Student: The target is a three-helix bundle dimerization domain-containing protein from Amycolatopsis, possibly just one domain of it, and the binder is a nanobody.

Target sequence: MTDAHTIGDISSGQLEGRLAALTDRLARSYPAVPPDTVIRLVLNESGRFTYARVRSFVHILVERAARKQLDQRLTRS

Starting nanobody: EVQLVESGGGVVQPGGSLRLSCVASRITLENNIMAWYRQTPGNQRDWLATISSEGMKLYADSVKGRFTVSRDNAKNTVYLQMNSLRPEDTALYYCRDIDDGYWGQGTLVTVSS

In silico complex, binder last:
């Protein structure tokens, strides 16, 4: 393995599954936010971690970033 | 003018399958995030599934395992394969271009014995 993958890392398909579960969970947690805003946010944040050293943590980082932005959106409404 | 046109809706018995299509004109879908929604009278539109430009597929819990989103960029089309349909899946189904903000006009799916 020539890149930063470590023992226990996940495949791109497994990351996709985790991000899908995250999107559904966030859409339910923030019902006042338009669903396509949640979808776009998850996908945009996942792109920011394309080169993360450990893919198994990307969904955690995406969730943290997405929740901060969603919380800010609700306090601004 | 830009149009998203859904098709493939109809009447089907519980347990049946349908395949919806969403064909775009005057825009190329290849680089866009596309989604499927549905709506029943008196309710907000519910997100169902999304497919990214790279082919990442995301599903709401209510349809995971029963519905599959896909795209055919050569035909400028997005699909929703719906299996194991239930009466509660009866709704008007919409295609949405999330990046450009366009909605289709919807195709009706009725699941009834």
């Amino acid at each position: 393995m020539t890149d930063a993958h470590t023992i226990g890392d996940i495949s791109s398909g497994q990351l996709e599954g985790r991000l899908a579960a995250l999107t559904d969970r966030l859409a339910r947690s923030y019902p006042a936010v338009p669903p396509d805003t949640v979808i776009r946010l998850v996908l945009n944040e996942s792109g920011r971690f394309t080169y993360a050293r450990v893919r198994s943590f990307v969904h955690i980082l995406v969730e943290r970033a997405a929740r901060k932005q969603l919380d800010q959106r609700l306090t601004r409404s | 003018e830009v149009q998203l046109v859904e098709s493939g809706g109809g009447v089907v018995q519980p347990g049946g399958s349908l395949r919806l299509s969403c064909v775009a004109s005057r825009i190329t879908l290849e680089n866009n995030i596309m989604a499927w929604y549905r709506q029943t009278p008196g309710n907000q539109r519910d997100w169902l599934a999304t497919i990214s430009s790279e082919g990442m597929k995301l599903y709401a819990d209510s349809v995971k395992g029963r519905f599959t989103v896909s795209r055919d960029n050569a035909k400028n089309t997005v699909y929703l394969q719906m299996n194991s349909l239930r009466p509660e899946d009866t709704a008007l189904y919409y295609c949405r271009d999330i990046d450009d903000g366009y909605w289709g006009q919807g195709t009706l799916v009725t699941v009834s014995s």

What is the site like?

Tutor: It is mostly helical. The target's Leu15, Leu19, Ala20, Ile39 and Leu43 offer nonpolar surface, while its Glu16, Asp36 and Arg40 supply charges. Numbering is sequential along each chain, with no antibody scheme. All structures here are modeled, so every effect on binding is a prediction rather than a measurement.

Student: Take the best design so far as the baseline. What do Thr50Ser and Glu54Gln do together in the binder's CDR2?

Tutor: The variant is a better predicted binder and becomes the baseline. Binder Thr50 rests against target Ile39, whereas the smaller serine only grazes Ile39 and Leu43. Glu54 has no steady partner, and the neutral glutamine brushes the target's Gly47 and Thr50. Losing either a methyl group or a charge may help, but their effects cannot be separated.

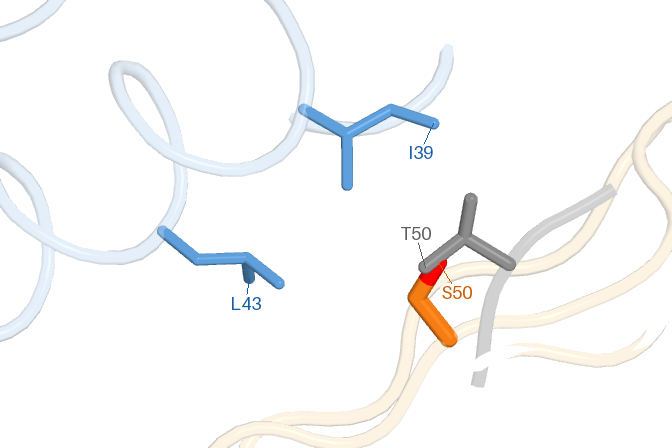
Thr50Ser is shown near target Ile39 and Leu43, with the old side chain gray, the new one orange and target residues blue. In every panel, a dashed line is a polar contact in that particular model; the description keeps to bonds found in a majority of the models.

Student: What about Ser53Pro, also in CDR2?

Tutor: The predicted effect is positive, and the proline is carried forward. Neither residue keeps a contact with the target, so contacts do not explain the gain. Proline restricts the backbone and might hold the loop in a useful shape.

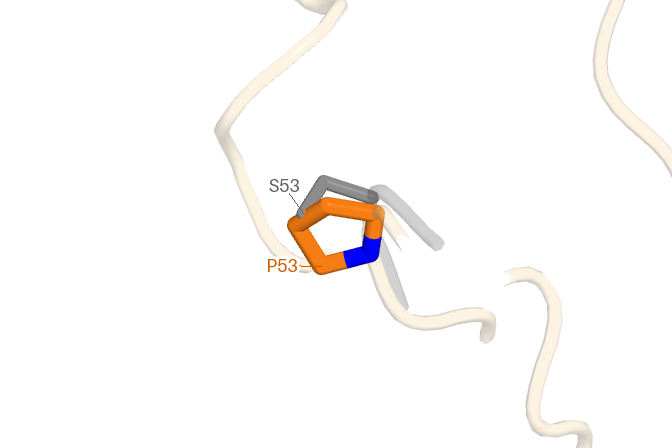
Ser53Pro is shown with no target residue close enough to draw.

Student: And Gln54Asn, next door?

Tutor: That is computed to be unfavorable, so glutamine stays. In the baseline, Gln54 lies against target Gly47 and Thr50. Asparagine, one methylene shorter, trades that packing for a hydrogen bond to the same threonine. Reach seems to be worth more here than the new bond.

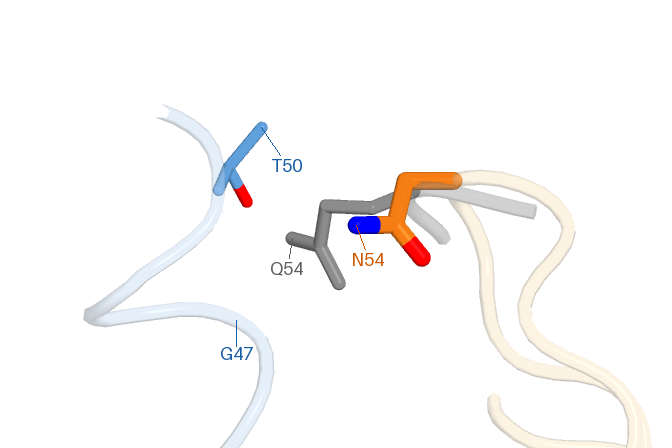
Gln54Asn is shown beside target Gly47 and Thr50.

Student: How does Ile33Asn in CDR1 fare with Met56Tyr in CDR2?

Tutor: The variant is a much poorer predicted binder. Ile33 contacts target Arg40 and Leu43; asparagine keeps Leu43 and hydrogen bonds to Asn44, but loses Arg40. Met56 nestles among target Leu15, Glu16, Leu19 and Leu43, while tyrosine meets only Leu15 and Ser46. Both changes give up packing, and either could be responsible.

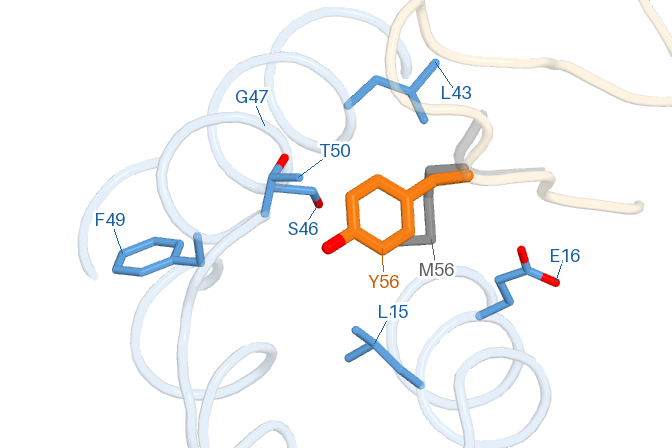
Met56Tyr is shown with target residues including Leu15, Glu16, Leu43 and Ser46.

Student: What happens with Ser52Asn in CDR2 and Arg96Glu in CDR3?

Tutor: The predicted effect is negative. Like Ser52, asparagine touches target Leu43, and it adds hydrogen bonds to that residue's backbone and to Ser46. But Arg96's salt bridge to target Asp36 disappears, and glutamate finds no lasting partner. Elsewhere, binder Ile33 gains target Asn44, and binder Asp61 comes near the like-charged target Asp24. The charge reversal plausibly outweighs the new bonds, though this pair cannot establish that.

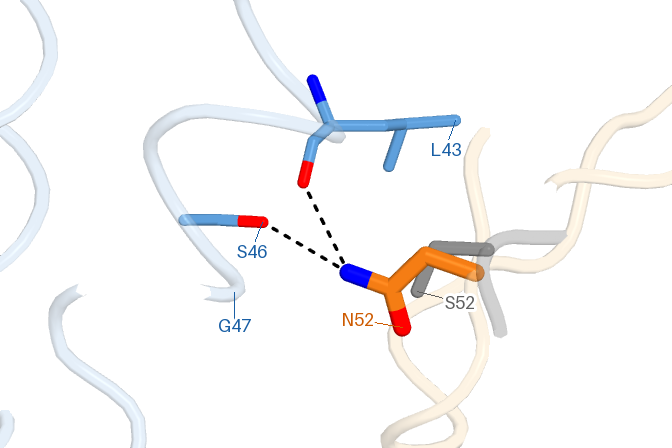
Ser52Asn is shown with target Leu43, Ser46 and Gly47.

Student: What does Met56Phe do alone?

Tutor: It is computed to be strongly unfavorable. Like tyrosine, phenylalanine sits against target Leu15 and Ser46, giving up methionine's contacts with Glu16, Leu19 and Leu43. Being hydrophobic is apparently not enough: a flexible chain may follow this surface where a rigid ring cannot.

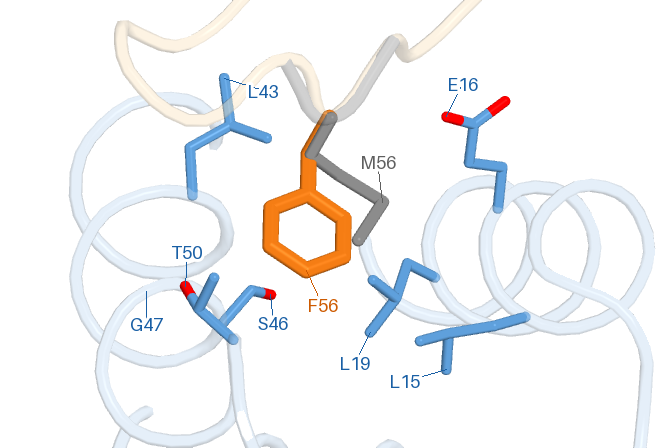
Met56Phe is shown with target residues including Leu15, Glu16, Leu19, Leu43 and Ser46.

Student: And Met56Lys with Ile98Asp in CDR3?

Tutor: This is a far poorer predicted binder. The baseline has Met56 among the target's leucines and Ile98 against target Arg40, but the variant cannot be placed reliably, so its contacts are unknown. Putting charges at two nonpolar contacts is probably costly, since charged groups resist losing their surrounding water.

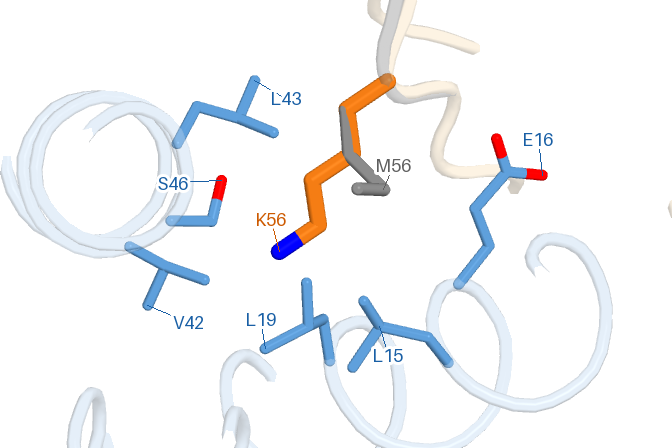
Met56Lys is overlaid on the baseline pose, near target residues including Leu15, Glu16, Leu19 and Leu43.

Student: What about Leu58Ala in CDR2?

Tutor: The predicted effect is large and negative. Leu58 spans target Leu19, Ala20 and Leu43, linking both helical stretches of the site. With alanine, no dependable binding arrangement emerges. Its lone methyl group is probably too small to fill that space.

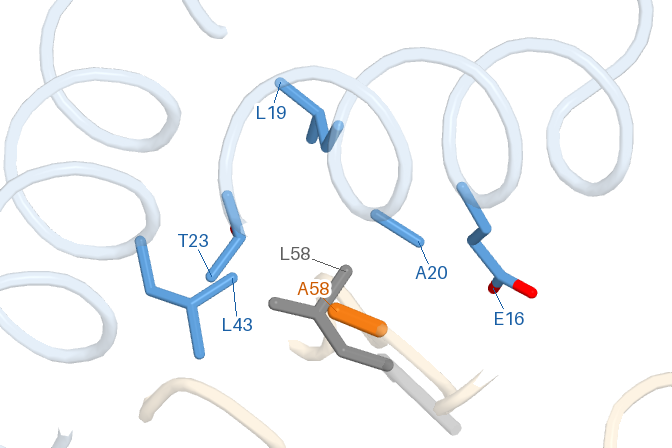
Leu58Ala is shown with target Glu16, Leu19, Ala20, Thr23 and Leu43.

Student: How do Ile33Asn and Ser52Val do together?

Tutor: They are computed to be highly unfavorable. In the baseline, both positions touch target Leu43, and Ile33 also meets Arg40; the variant's placement is uncertain. Asparagine may weaken nonpolar packing, or branched valine may crowd serine's spot, but neither change is isolated.

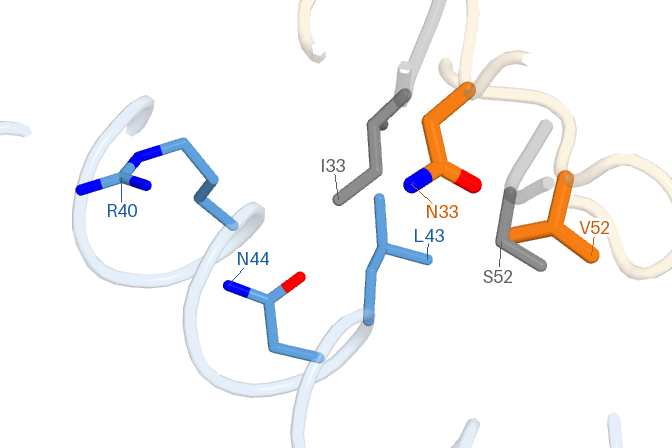
Ile33Asn and Ser52Val are shown with target Arg40, Leu43 and Asn44.

Student: And Met56Gln with Arg96Lys?

Tutor: That gives a much poorer predicted binder. Lysine preserves the salt bridge to target Asp36. Glutamine leaves methionine's leucine-rich patch to hydrogen bond with target Ser46. Binder Lys57 also loses its backbone hydrogen bond to target Glu16, and Ile98 its contact with target Arg40. Position 56 is the likelier cause, given Met56Phe, though lysine may contribute.

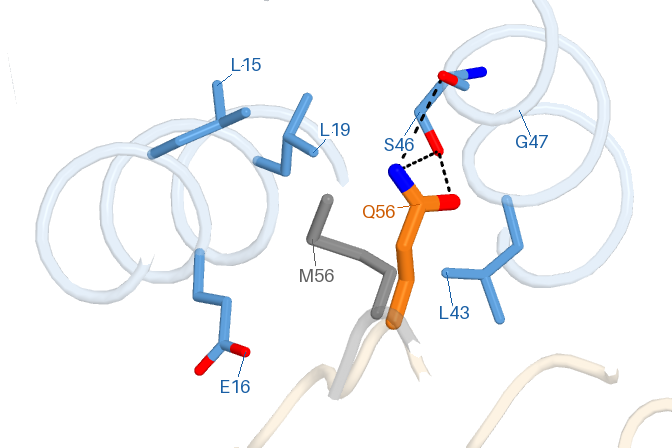
Met56Gln is shown with target residues including Leu15, Leu19, Leu43 and Ser46.

Student: What does Asp99Phe do in CDR3?

Tutor: Its predicted effect is strongly negative. Asp99 only skims target Arg40, yet with phenylalanine the model settles on no trustworthy pose. So light a contact hardly explains the size of the loss, although a negative charge can attract arginine without close packing.

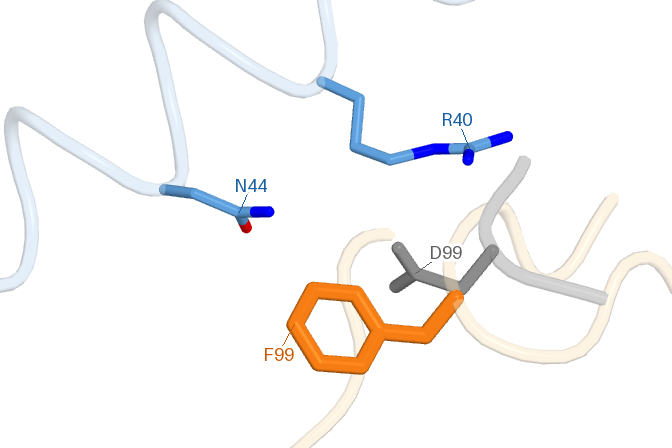
Asp99Phe is shown with target Arg40 and Asn44.

Student: What about Arg96Gln by itself?

Tutor: The variant is a poorer predicted binder. Arginine forms a salt bridge with target Asp36, which the shorter, neutral glutamine scarcely reaches. With no second change involved, this supports the value of a long, positive side chain here.

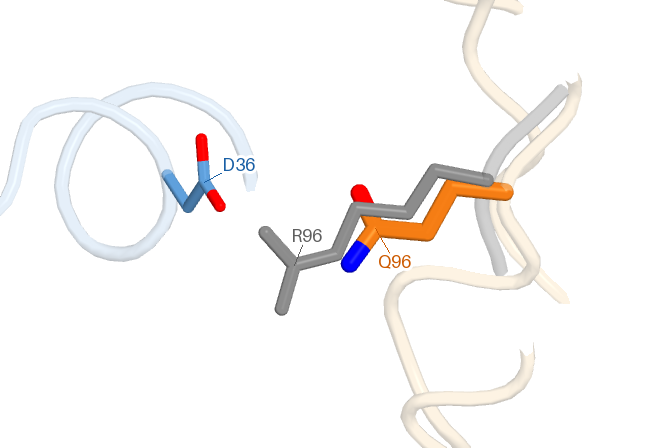
Arg96Gln is shown with target Asp36.

Student: And Ser50Arg in the binder's CDR2?

Tutor: It is computed to be very unfavorable. Serine makes only glancing contact with target Ile39 and Leu43, and the arginine variant has no reliable placement. A long, charged side chain probably finds too little room beside those nonpolar residues.

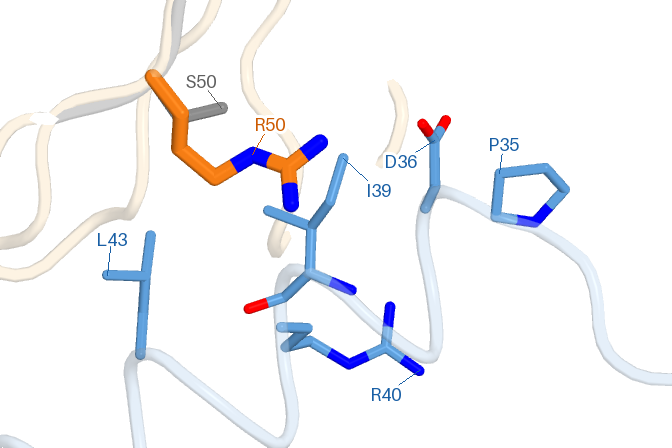
Ser50Arg is overlaid on the baseline pose, with target Pro35, Asp36, Ile39, Arg40 and Leu43.

Student: How does Ile33Trp with Met56Asn turn out?

Tutor: It makes a far poorer predicted binder. Both original residues help cover target Leu43, and the new complex is too uncertain to assign contacts. Tryptophan may be too bulky and asparagine too short and polar, but their shares of the loss are unknown.

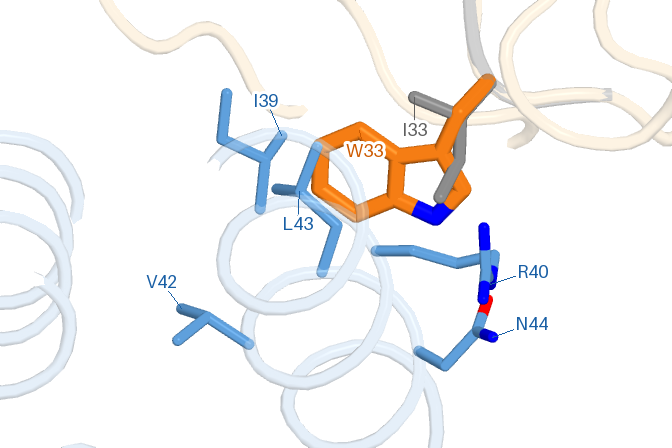
Ile33Trp is overlaid on the baseline pose, with target Ile39, Arg40, Val42, Leu43 and Asn44.

Student: What happens with Asp99Met?

Tutor: The predicted effect is negative. Methionine packs against target Arg40, which aspartate only brushes. The added contact apparently does not repay the loss of a complementary charge.

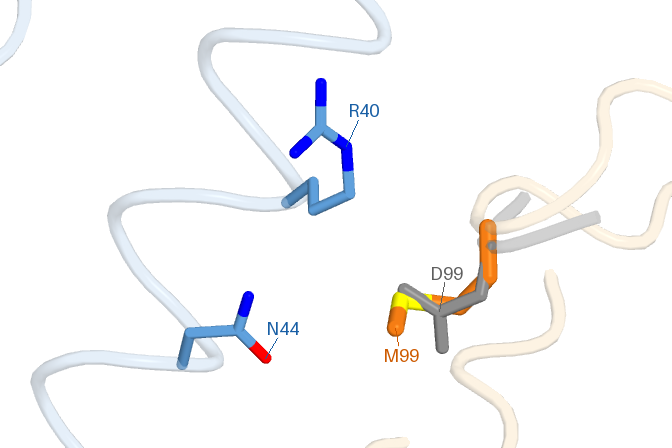
Asp99Met is shown with target Arg40 and Asn44.

Student: And Asp99Arg?

Tutor: That change is computed to be strongly unfavorable. Aspartate's light touch on target Arg40 is gone, and the new arginine has no stable partner, although binder Lys57 gains packing against target Glu16. Repulsion between the arginines is plausible. Phenylalanine, methionine and arginine all remove the negative charge, which may be their shared problem.

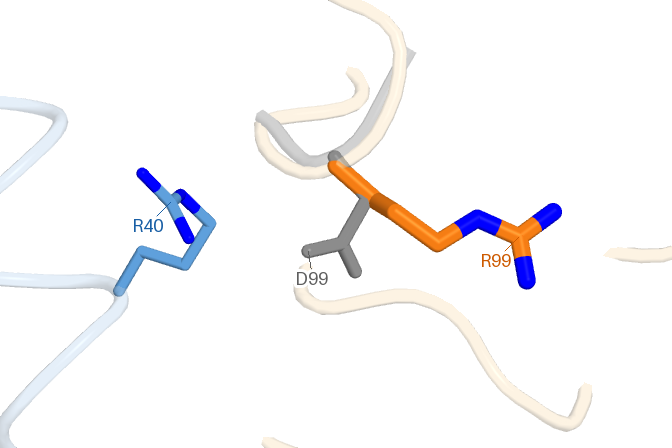
Asp99Arg is shown with target Arg40.

Student: What does Ile33Lys do in CDR1?

Tutor: The result is a much poorer predicted binder. Lysine keeps isoleucine's contacts with target Arg40 and Leu43 and adds Asn44, while the binder's framework Tyr37 loses its hydrogen bond to target Asp36. A positive charge probably sits badly between an arginine and a leucine, despite the wider contact.

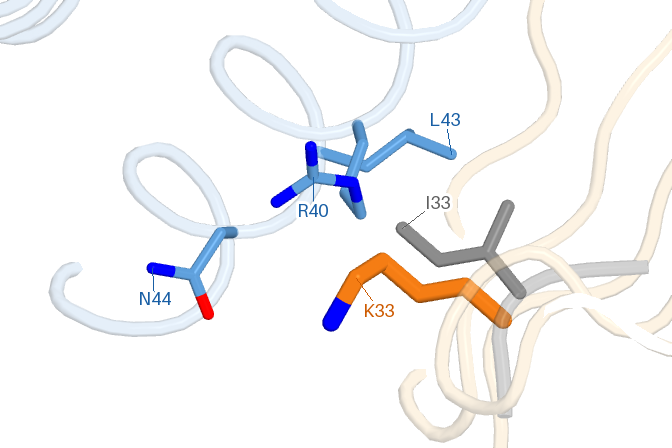
Ile33Lys is shown with target Arg40, Leu43 and Asn44.

Student: What about Ile98Met in CDR3?

Tutor: The predicted effect is large and positive, and this variant becomes the baseline. Isoleucine packs only against target Arg40, whereas methionine lies along Asp36, Ile39 and Arg40. Binder Ile33 also gains contact with target Asn44, Tyr37 packs against target Asp36, and Lys57 forms a salt bridge with target Glu16. The longer, unbranched chain may let the whole interface settle more closely.

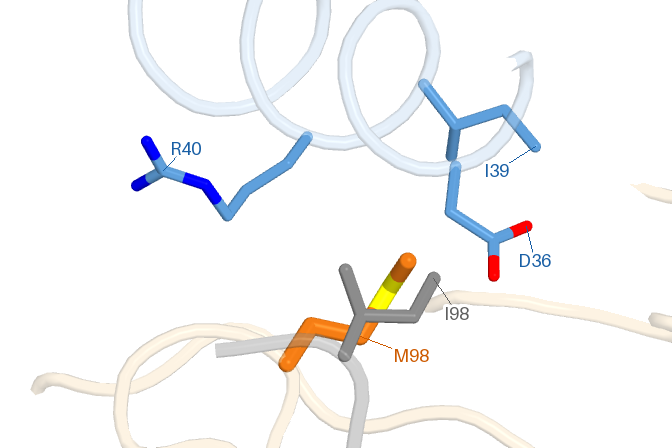
Ile98Met is shown with target Asp36, Ile39 and Arg40.

Student: Which design is best overall?

Tutor: The one carrying Thr50Ser, Ser53Pro, Glu54Gln and Ile98Met. It is a far better predicted binder than the start, with a confidently modeled interface.

Final sequence: EVQLVESGGGVVQPGGSLRLSCVASRITLENNIMAWYRQTPGNQRDWLASISPQGMKLYADSVKGRFTVSRDNAKNTVYLQMNSLRPEDTALYYCRDMDDGYWGQGTLVTVSS

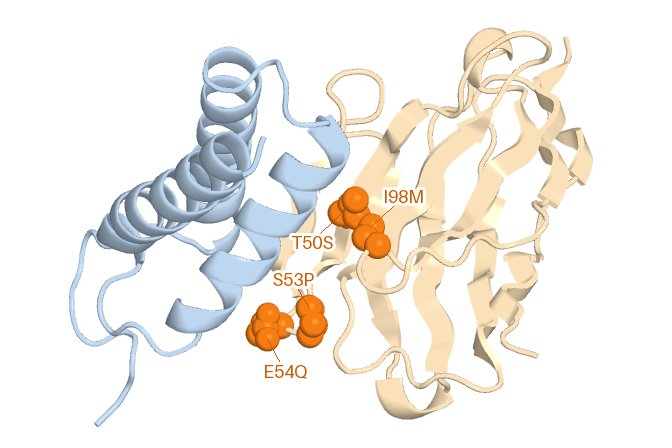
The final complex is shown with the target pale blue, the binder pale orange and side chains that differ from the start as orange spheres.

Student: So what does this target want from a binder?

Tutor: The predictions favor aliphatic side chains over its nonpolar center. Binder Met56 and Leu58 cover the patch around target Leu19 and Leu43, Ile33 meets target Leu43 and Arg40, and Met98 joins framework Trp47 on target Ile39. Around these they favor complementary charges: in the final model, binder Arg96, Lys57 and Asp99 form salt bridges with target Asp36, Glu16 and Arg40, respectively. In CDR2, the favored design has a small residue at 50, proline at 53 and glutamine at 54.

On the binder, the predictions argue against a ring at 56, a truncated side chain at 58, lysine at 33, arginine at 50, and removing the charge at 96 or 99. Polar replacements at 56 also look unfavorable, though they appear only alongside other changes. Above all, they favor keeping well-fitted packing over trading it for extra hydrogen bonds.